# Mutating an antibody Fv against an ASCH domain-containing protein

The target, an ASCH domain-containing protein from Eubacteriales: MKEGYKLEDTIILNGKVGWVNTGDDADSIIGIQNIQKVKRFSGEEIVVSNDGFAFSKEMESRCGWLDRYASIQMLTGDTPIDMDHIDETKIVSMEGITESEYYHRYSDYTGYLWTEEEFKCGGHDLLKILEGNMGKYIHIEIELYSRC

The starting antibody Fv: VH: EVQLQESGPSLVKPSQTLSLTCSVTGDSVTSGSWSWIRKFPGNKLEYMGYINKDGNPNYHPSLKSRISITRDTSKNQYYLQLNSVTTEDTATYYCASPKDIVWGAGTTVTVSS VL: DIVLTQSPATLSVTPGDSVSLSCRASQSVRFFLHWYQQKSHESPRLLIKYAHKLASGIPSRFSGSGSGTDFTLSINSVETEDFGMYFCQQIYDDSPTFGGGTKLEIK

Backbone model:
């Protein structure tokens, strides 16, 4: 129940879970590949790179992830997800307050300063969930709410 | 173009110290972390350690008591010393550029009486 | 140490076949995983860096995928020059380790 909240946007993603290249060497973010555009309830169309939708980066910079209540539904599979013929019993749902946290670790071997990220909805780390579905097809629907 | 060349003895007796030199051209040994890696008979690779851009080494824990990696920046070379060798140290020894992008040709060292 | 387990140990194929080689880590290394090729009497050659990025000069028939603990090297339409040893290496921590290797051989 989202009492005291106002729906601000719905983001729908359909594609394949994979690494999205955002730069050289260690600059990669887990995301959705083979997606040409992101559909939004607000009507605004997000054009993503040919490499895909870098999940945490796009959600924070363009979709207004921070300080929200989110309701998320996911469906994964070994073949492309046909939204006209979905098995609703296989939908995974989560909801709660949106959070992100950044950790830094220096690697003497590579000379890189790593940024590790937690990206949570209701305590569930979405980046880890996506990584656990690497190479699978996914359909994600995200409702973002703000407090009235 | 970065090139690396290992040099040193091909035969070492047990209990002696194995000493190898890596000569580097096309880059400075101070540009990053420069590695020593060895390949045992049977195709097993072991990462031995590196010397970082500041000249500080880092060693594989299993070798830490008997390995030394040093460098000479004026010669653009870095060195491996492995003390108290046994026949189990028979391997092909490679030096490698930062991030192990470029490897030397390798030098085979046999430890035998 | 982070242990990398490669499978299969040996893979016999005919040129033109497509193959996949597995590397599993004892703990998450995120995407900090490299793949190397070593042909007979040659030094190792970097193929894939950071799980999925092709190294410079590597043919596009090679690709890498995976994250965390499970990684795959794929070769689409194996060529005669591809036979040899393949190794994965984790570079997540300052104690890099290698997998035991997969031998790719003809027939």
């Amino acid at each position: 129940m989202k009492e005291g909240y106002k729906l601000e946007d719905t983001i729908i993603l359909n594609g394949k879970v994979g690494w999205v290249n955002t730069g050289d060497d260690a600059d990669s973010i887990i995301g959705i590949q083979n997606i040409q555009k992101v559909k939004r309830f607000s009507g605004e169309e997000i054009v993503v790179s040919n490499d895909g939708f870098a999940f945490s980066k796009e959600m924070e910079s363009r979709c207004g992830w921070l300080d929200r209540y989110a309701s998320i539904q996911m469906l994964t599979g070994d073949t492309p997800i046909d939204m006209d013929h979905i098995d609703e019993t296989k939908i995974v749902s989560m909801e709660g307050i949106t959070e992100s946290e950044y950790y830094h670790r220096y690697s003497d071997y590579t000379g890189y300063l790593w940024t590790e990220e937690e990206f949570k909805c209701g305590g569930h780390d979405l980046l880890k969930i996506l990584e656990g579905n690497m190479g699978k097809y996914i359909h994600i629907e995200i409702e973002l709410y703000s407090r009235c | 173009e970065v090139q690396l060349q290992e040099s040193g003895p091909s035969l070492v007796k047990p209990s002696q110290t194995l000493s190898l030199t890596c000569s580097v051209t096309g880059d400075s040994v101070t540009s990053g972390s420069w590695s020593w890696i060895r390949k045992f008979p049977g195709n097993k690779l072991e990462y031995m350690g590196y010397i970082n851009k500041d000249g500080n080494p880092n060693y594989h824990p299993s070798l830490k008591s008997r390995i030394s990696i040093t460098r000479d920046t004026s010669k653009n070379q870095y060195y491996l010393q492995l003390n108290s060798v046994t026949t189990e140290d028979t391997a092909t020894y490679y030096c490698a550029s930062p991030k192990d992008i470029v490897w030397g040709a390798g030098t085979t060292v046999t430890v035998s009486s | 140490d982070i242990v990398l387990t490669q499978s299969p140990a040996t893979l016999s194929v005919t040129p033109g076949d497509s193959v996949s080689l597995s590397c599993r880590a004892s703990q998450s290394v995120r995407f900090f995983l490299h793949w190397y090729q070593q042909k007979s009497h040659e030094s190792p050659r970097l193929l894939i860096k950071y799980a999925h990025k092709l190294a410079s000069g590597i043919p596009s028939r090679f690709s890498g995928s995976g994250s965390g603990t499970d990684f795959t090297l794929s070769i689409n339409s194996v060529e005669t020059e591809d036979f040899g040893m393949y190794f994965c290496q984790q570079i997540y921590d300052d104690s890099p380790t290698f997998g035991g290797g997969t031998k790719l051989e003809i027939k």

Heavy- and light-chain residues carry the prefixes H: and L:, and target residues carry none. Numbering is sequential along each chain and follows no antibody scheme.

The site had two main parts. One ran from Trp19 to Ile30 and included an acidic loop around Asp25. The other ran from Arg105 to Glu116, with a loop bearing Asp108 and Tyr109. Glu131 and Met134 completed the surface.

All structures and binding outcomes here were predicted by computer, and none was measured. Each design was made from the best one so far, called the parent sequence, and compared with it.

## Design 1: L:Y92W and L:D93Y

In CDR-L3, the backbone of L:Tyr92 hydrogen-bonded to Arg105, while L:Asp93 had no lasting target contact. With L:Y92W and L:D93Y, predicted binding weakened, and both were dropped. The model could not place this variant reliably. Two larger side chains may have crowded the loop, but neither was tested alone.

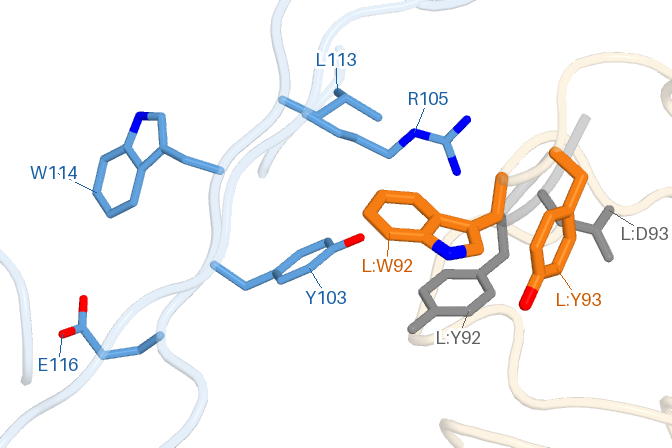
L:Y92W and L:D93Y near Arg105, Trp114 and Glu116, with old side chains in gray, new ones in orange and target residues in blue. In every panel, a dashed line is a polar contact in that particular model; some don't hold up in repeat predictions, and the text doesn't count them.

## Design 2: H:N52K

H:Asn52, in CDR-H2, lay against Asp108 and hydrogen-bonded to it. H:N52K, when placed in the parent sequence, shifted predicted binding unfavorably and was discarded. No dependable pose emerged. Lysine beside aspartate looks attractive, but its long side chain may have overshot a partner that the short amide already reached.

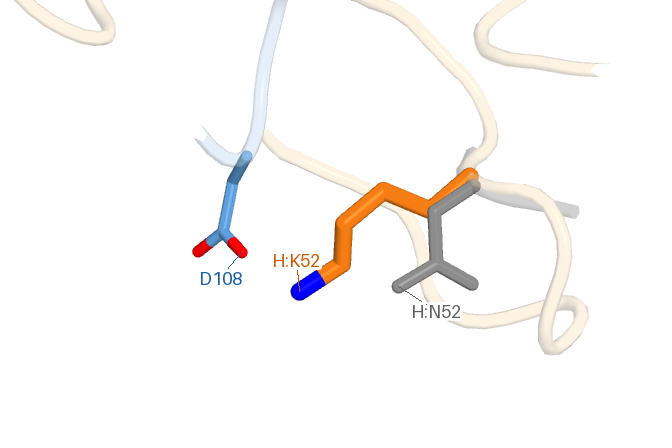
H:N52K beside Asp108.

## Design 3: L:K49Q

The framework residue L:Lys49 formed a salt bridge with Asp25. Swapping in L:K49Q gave a weaker predicted binder, so lysine stayed. The variant's pose was uncertain. Glutamine can hydrogen-bond but is neutral, which suggests that the acidic loop favored a positive charge here.

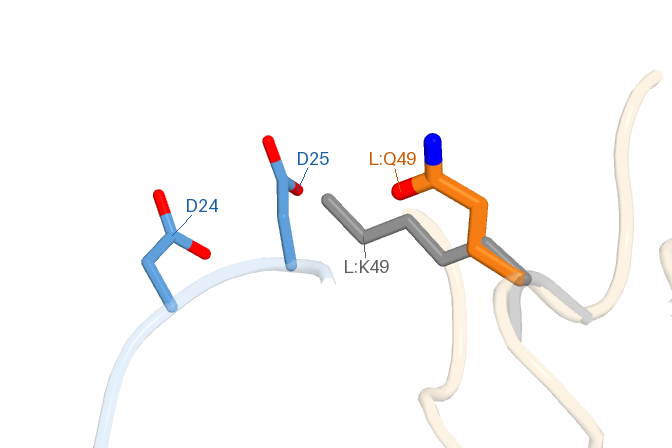
L:K49Q near Asp24 and Asp25, with the variant laid onto the earlier design's pose.

## Design 4: L:Q89Y and L:D94F

In CDR-L3, L:Gln89 only grazed Tyr109. L:Asp94 rested on Asp108 and hydrogen-bonded to the backbone of Asp108 and Tyr109. With L:Q89Y and L:D94F, predicted binding weakened sharply, and neither was kept. The complex could not be modelled with confidence. Phenylalanine has no polar group for such bonds, and either new ring could have crowded the target loop.

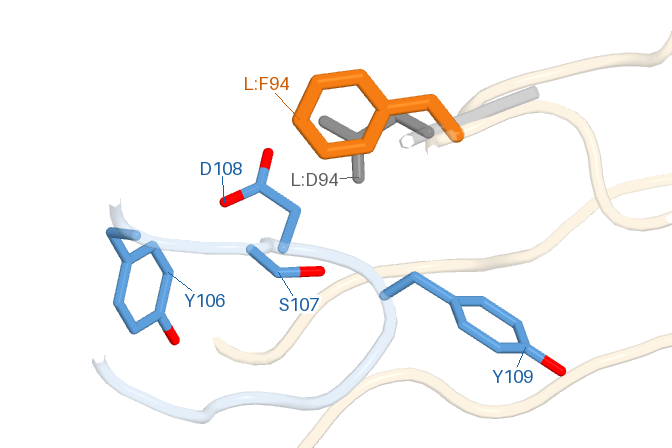
L:D94F beside the stretch from Tyr106 to Tyr109.

## Design 5: H:K99W and L:D94N

H:Lys99, in CDR-H3, formed a salt bridge with Asp25, touched Thr110 and Tyr112, and hydrogen-bonded to the latter. L:Asp94 held the target backbone as before. Placed in the parent sequence, H:K99W and L:D94N shifted predicted binding very unfavorably and were rejected. No trustworthy pose was found. Losing another positive charge near Asp25 was a plausible cause, although the milder-looking L:D94N could not be cleared.

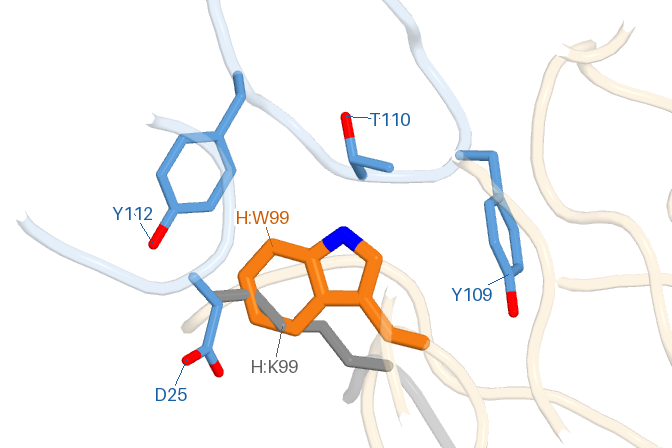
H:K99W among Asp25, Tyr109, Thr110 and Tyr112.

## Design 6: H:N52G and L:Y92F

H:Asn52 hydrogen-bonded to Asp108, and L:Tyr92 reached Arg105 through its backbone. Swapping in H:N52G and L:Y92F produced a much weaker predicted binder, and the parent sequence stood. The binding geometry was unresolved. Glycine, like lysine earlier, removed the amide facing Asp108. Phenylalanine could still have offered a backbone bond, though its missing hydroxyl may also have mattered.

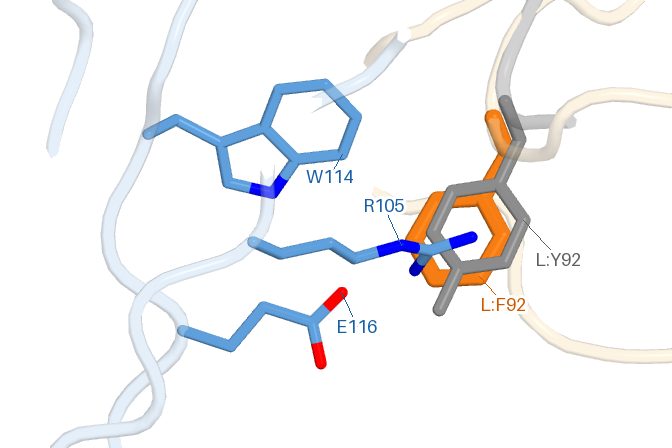
L:Y92F near Arg105, Trp114 and Glu116.

## Design 7: H:Y50Q and H:K99Y

H:Tyr50, in CDR-H2, lay against Asp108 and Tyr109 and hydrogen-bonded to Asp108, while H:Lys99 paired with Asp25. With H:Y50Q and H:K99Y, predicted binding fell steeply, so both were abandoned. Again the model settled on no reliable pose. The pair removed both an aromatic packing surface and a positive charge, and either loss could have been responsible.

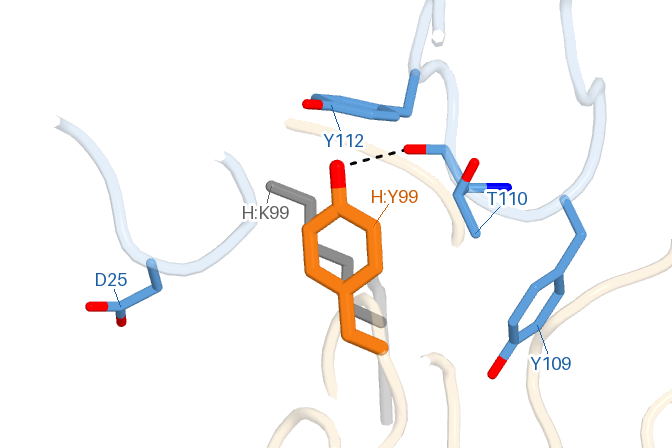
H:K99Y among Asp25, Tyr109, Thr110 and Tyr112.

## Design 8: L:F31N and L:D93G

L:Phe31, in CDR-L1, packed against Trp19 and Ala26, whereas L:Asp93 had no persistent partner. L:F31N and L:D93G shifted predicted binding favorably, and this design became the parent sequence.

L:Asn31 kept the Trp19 contact and added a hydrogen bond to the Ala26 backbone. L:Gly93 made no stable contact. Elsewhere, L:Ser67 gained packing with Glu131, and L:Asp94 lost both its bonds to the target backbone, so those were evidently dispensable here. A small amide may have suited the exposed backbone, and removing an aspartate may have eased repulsion from this acidic target.

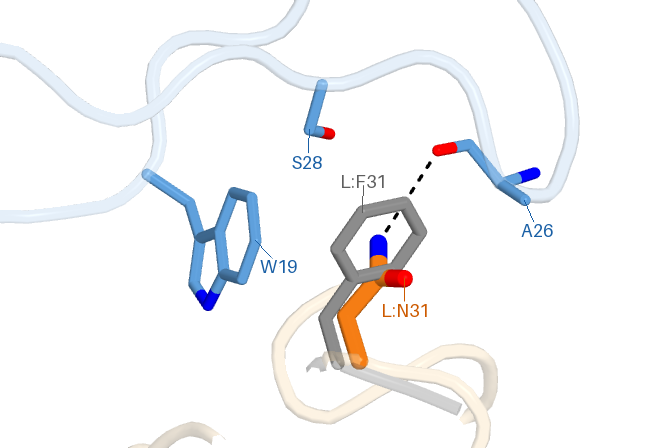
L:F31N near Trp19, Ala26 and Ser28.

## Design 9: L:R30K and L:F32L

In CDR-L1, L:Arg30 now formed a salt bridge with Glu116 and hydrogen-bonded to the backbone of Ala26 and Ser28. L:Phe32 touched Ala26 and Trp114. Swapping in L:R30K and L:F32L left a weaker predicted binder, and neither was retained.

Lysine kept the salt bridge but lost the backbone bonds, and leucine reached only Trp114. L:Asn31 also lost its bond to Ala26, although L:Tyr92 regained one to Arg105. These conservative mutations probably gave up something that shape had provided: arginine's branched set of donors, phenylalanine's broad face, or both.

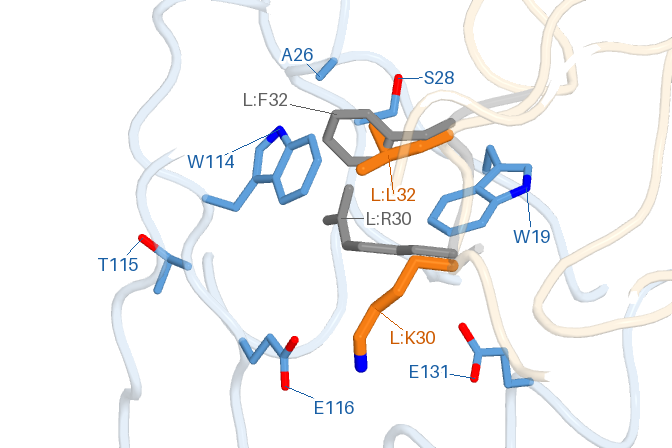
L:R30K and L:F32L near Ala26, Ser28, Trp114 and Glu116.

## Design 10: H:S33T and L:H52Y

H:Ser33, in CDR-H1, touched Tyr109 and hydrogen-bonded to its backbone. L:His52, in CDR-L2, lay against Trp19 and hydrogen-bonded to Ser28. With H:S33T and L:H52Y, predicted binding improved, and both were carried forward.

H:Thr33 kept serine's contacts and also bonded to the Asp108 backbone. L:Tyr52 kept histidine's, adding packing with Ser28 and a bond to the Asn21 backbone, while L:Phe32 picked up Tyr112. Each mutation extended an existing interaction, so either could have contributed.

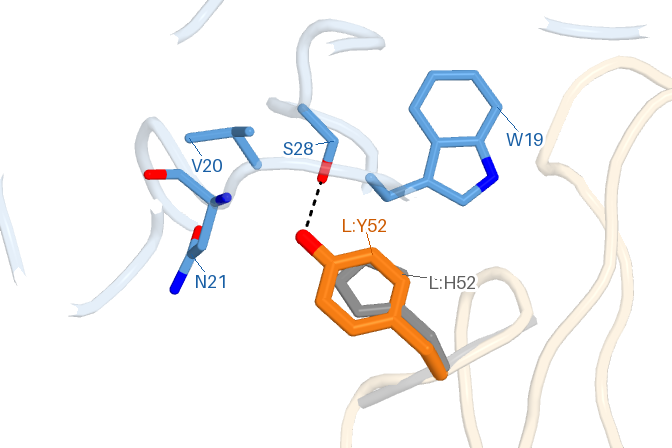
L:H52Y near Trp19, Asn21 and Ser28.

## Design 11: H:S35M and L:Y52N

H:Ser35, in CDR-H1, just brushed Tyr109, while L:Tyr52 engaged Trp19, Asn21 and Ser28. Placed in the parent sequence, H:S35M and L:Y52N shifted predicted binding unfavorably and were set aside.

L:Asn52 scarcely reached Trp19 and lost the other contacts, suggesting that a ring suited this position. H:Met35 packed against Tyr109, but its surroundings changed. H:Pro98 and L:Gly93 gained contacts with Tyr109, H:Tyr47 lost one, H:Thr33 lost a hydrogen bond, and H:Asn52 stopped packing against Asp108. Methionine may therefore have shared the blame.

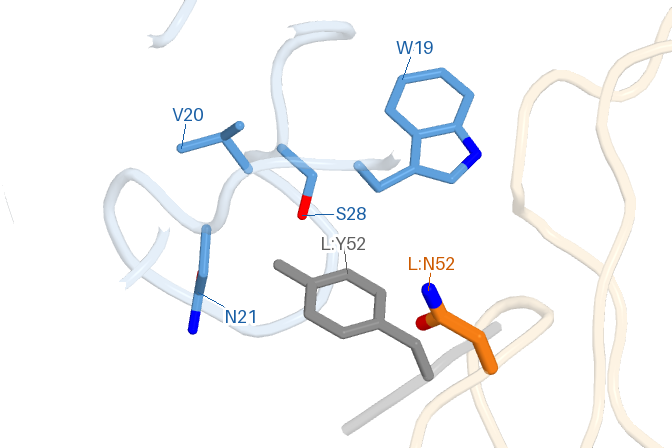
L:Y52N near Trp19, Asn21 and Ser28.

## Design 12: L:F32V and L:K53Y

L:Phe32 spanned Ala26, Tyr112 and Trp114. L:Lys53, in CDR-L2, lay along Asp25 and hydrogen-bonded to Asn21 and the backbone of Gly23, Asp25 and Asp27. Swapping in L:F32V and L:K53Y gave a far weaker predicted binder, and both were dropped. No convincing pose resulted. Tyrosine could hardly replace an ammonium group nested among backbone carbonyls, and valine, like leucine, offered less surface than phenylalanine.

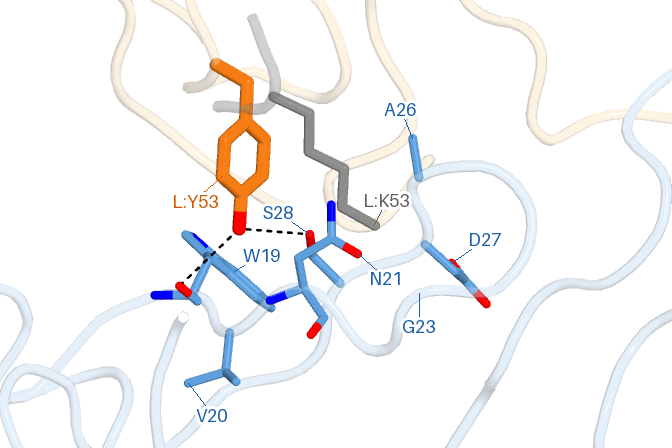
L:K53Y near Asn21, Gly23, Ala26 and Asp27.

## Design 13: L:I91V

L:Ile91, in CDR-L3, packed against Tyr109. With L:I91V, predicted binding held about steady, and the parent sequence was unchanged. Valine kept the contact, and H:Asp100 also came to touch Tyr109. Isoleucine's extra carbon apparently added little.

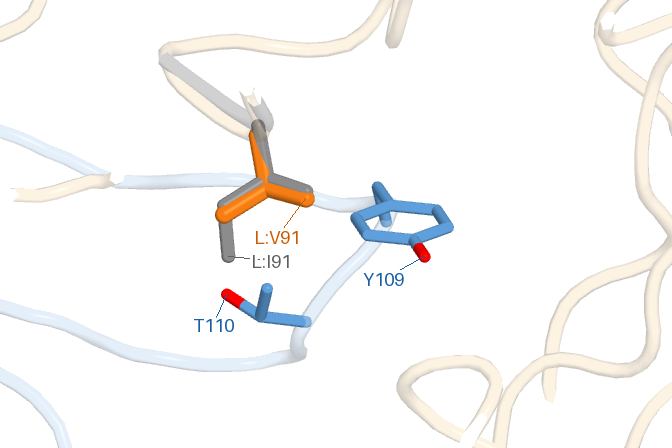
L:I91V beside Tyr109 and Thr110.

## Design 14: L:N31Y and L:I91V

L:Asn31 touched Trp19 and bonded to the Ala26 backbone, while L:Ile91 lay against Tyr109. Together, L:N31Y and L:I91V shifted predicted binding very unfavorably and were not adopted.

L:Tyr31 kept asparagine's contacts and added packing and a backbone bond with Ser28, and L:Val91 still met Tyr109. L:Lys49 gained packing with Asp25, but L:Arg30 lost its bond to Ser28 and H:Thr33 lost hold of Tyr109. Since L:I91V alone had been neutral, tyrosine was the likely culprit. Its bulk may have displaced the binder, so local contacts came at a cost elsewhere.

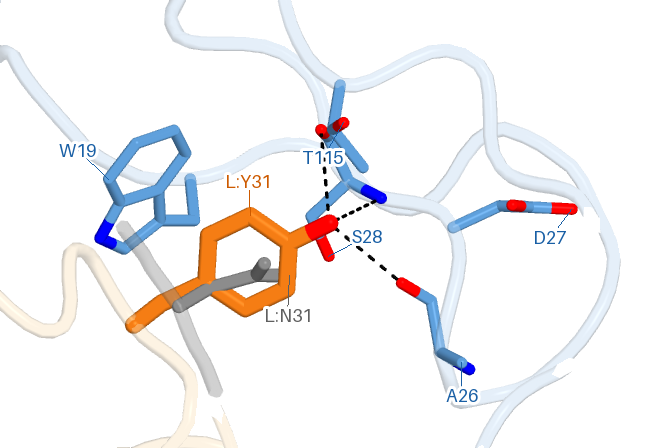
L:N31Y near Trp19, Ala26 and Ser28.

## Design 15: H:W34R

H:Trp34, in CDR-H1, had no lasting contact with the target. Swapping in H:W34R yielded a stronger predicted binder, which became the parent sequence.

Arginine made no steady contact either. H:Ser35 gained packing and a hydrogen bond with Tyr109, and H:Pro98 also packed there. Meanwhile, H:Thr33 and L:Asn31 lost bonds to the backbone of Tyr109 and Ala26, respectively, and L:Ser67 left Met134. The effect was presumably indirect, and these mixed changes did not fully explain it. This position usually faces an antibody's core, so folding would deserve an experimental check.

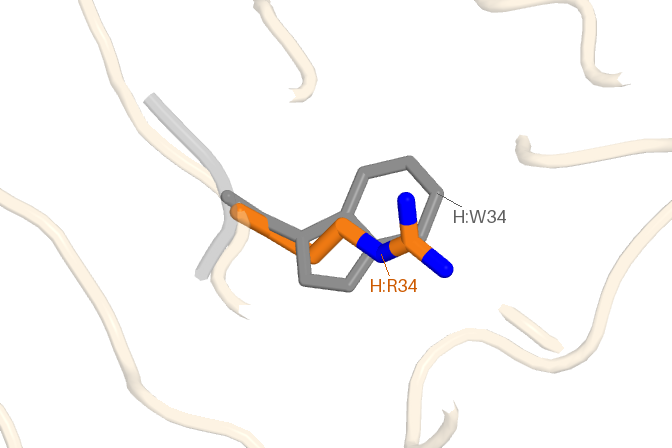
H:W34R, with no target residue close enough to be drawn.

## Design 16: L:A51V and L:I91V

L:Ala51, in CDR-L2, only skimmed Trp19, and L:Ile91 now touched Tyr109 and Thr110. With L:A51V and L:I91V, predicted binding improved, and both were kept.

Each valine made the same contacts as its predecessor, but L:Asn31 recovered its bond to Ala26 and L:Ser67 returned to Met134. L:Val51 may have subtly repositioned the neighboring loops. The earlier neutral result for L:I91V pointed that way, although it came from a different parent sequence.

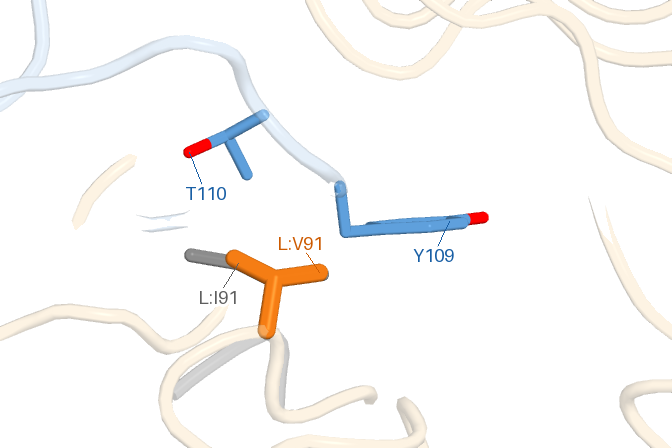
L:I91V beside Tyr109 and Thr110.

## The resulting Fv

Design 16 was the best overall, with a confidently modelled interface and far better predicted binding than the start. It carried H:S33T, H:W34R, L:F31N, L:A51V, L:H52Y, L:I91V and L:D93G.

Its sequence: VH: EVQLQESGPSLVKPSQTLSLTCSVTGDSVTSGTRSWIRKFPGNKLEYMGYINKDGNPNYHPSLKSRISITRDTSKNQYYLQLNSVTTEDTATYYCASPKDIVWGAGTTVTVSS VL: DIVLTQSPATLSVTPGDSVSLSCRASQSVRNFLHWYQQKSHESPRLLIKYVYKLASGIPSRFSGSGSGTDFTLSINSVETEDFGMYFCQQVYGDSPTFGGGTKLEIK

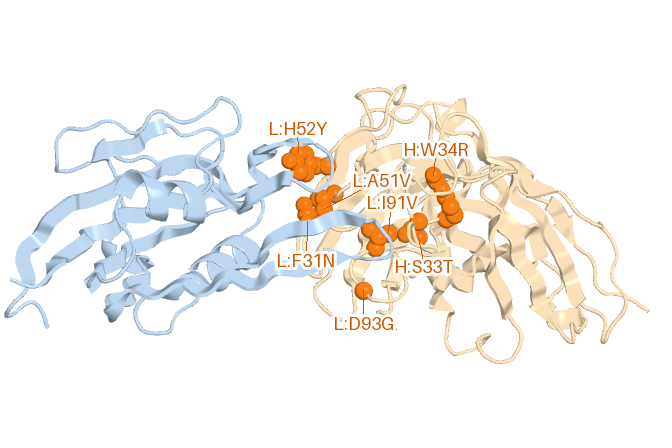
The whole final complex, with the target in pale blue, the binder in pale orange and side chains that differ from the start as orange spheres.

## What this target wanted from a binder

Around Tyr109, the predictions favored a cradle of rings and compact side chains: H:Thr33, H:Ser35, H:Tyr47, H:Tyr50, H:Pro98, L:Val91 and L:Pro96. Neighboring Asp108 took hydrogen bonds from the neutral donors H:Thr33, H:Tyr50 and H:Asn52.

At the Asp25 loop, they favored lysines, with L:Lys49 for the salt bridge and L:Lys53 for the backbone carbonyls, beside the packing ring of L:Tyr50. Trp19 was best served by a small amide at L:31 and a tyrosine at L:52, with the framework around L:Ser67 reaching on to Glu131. L:Arg30, L:Phe32 and L:Tyr92 covered Trp114, with the arginine and tyrosine also meeting Glu116.

The predictions disfavored removing the charge at L:49, lysine at H:52 and tyrosine at L:31. Paired mutations also cautioned, less decisively, against shrinking the rings at H:50, L:32 or L:52, adding bulk to CDR-L3, and replacing L:Lys53 or H:Lys99 with aromatics, although H:Lys99 was not among the final contacts.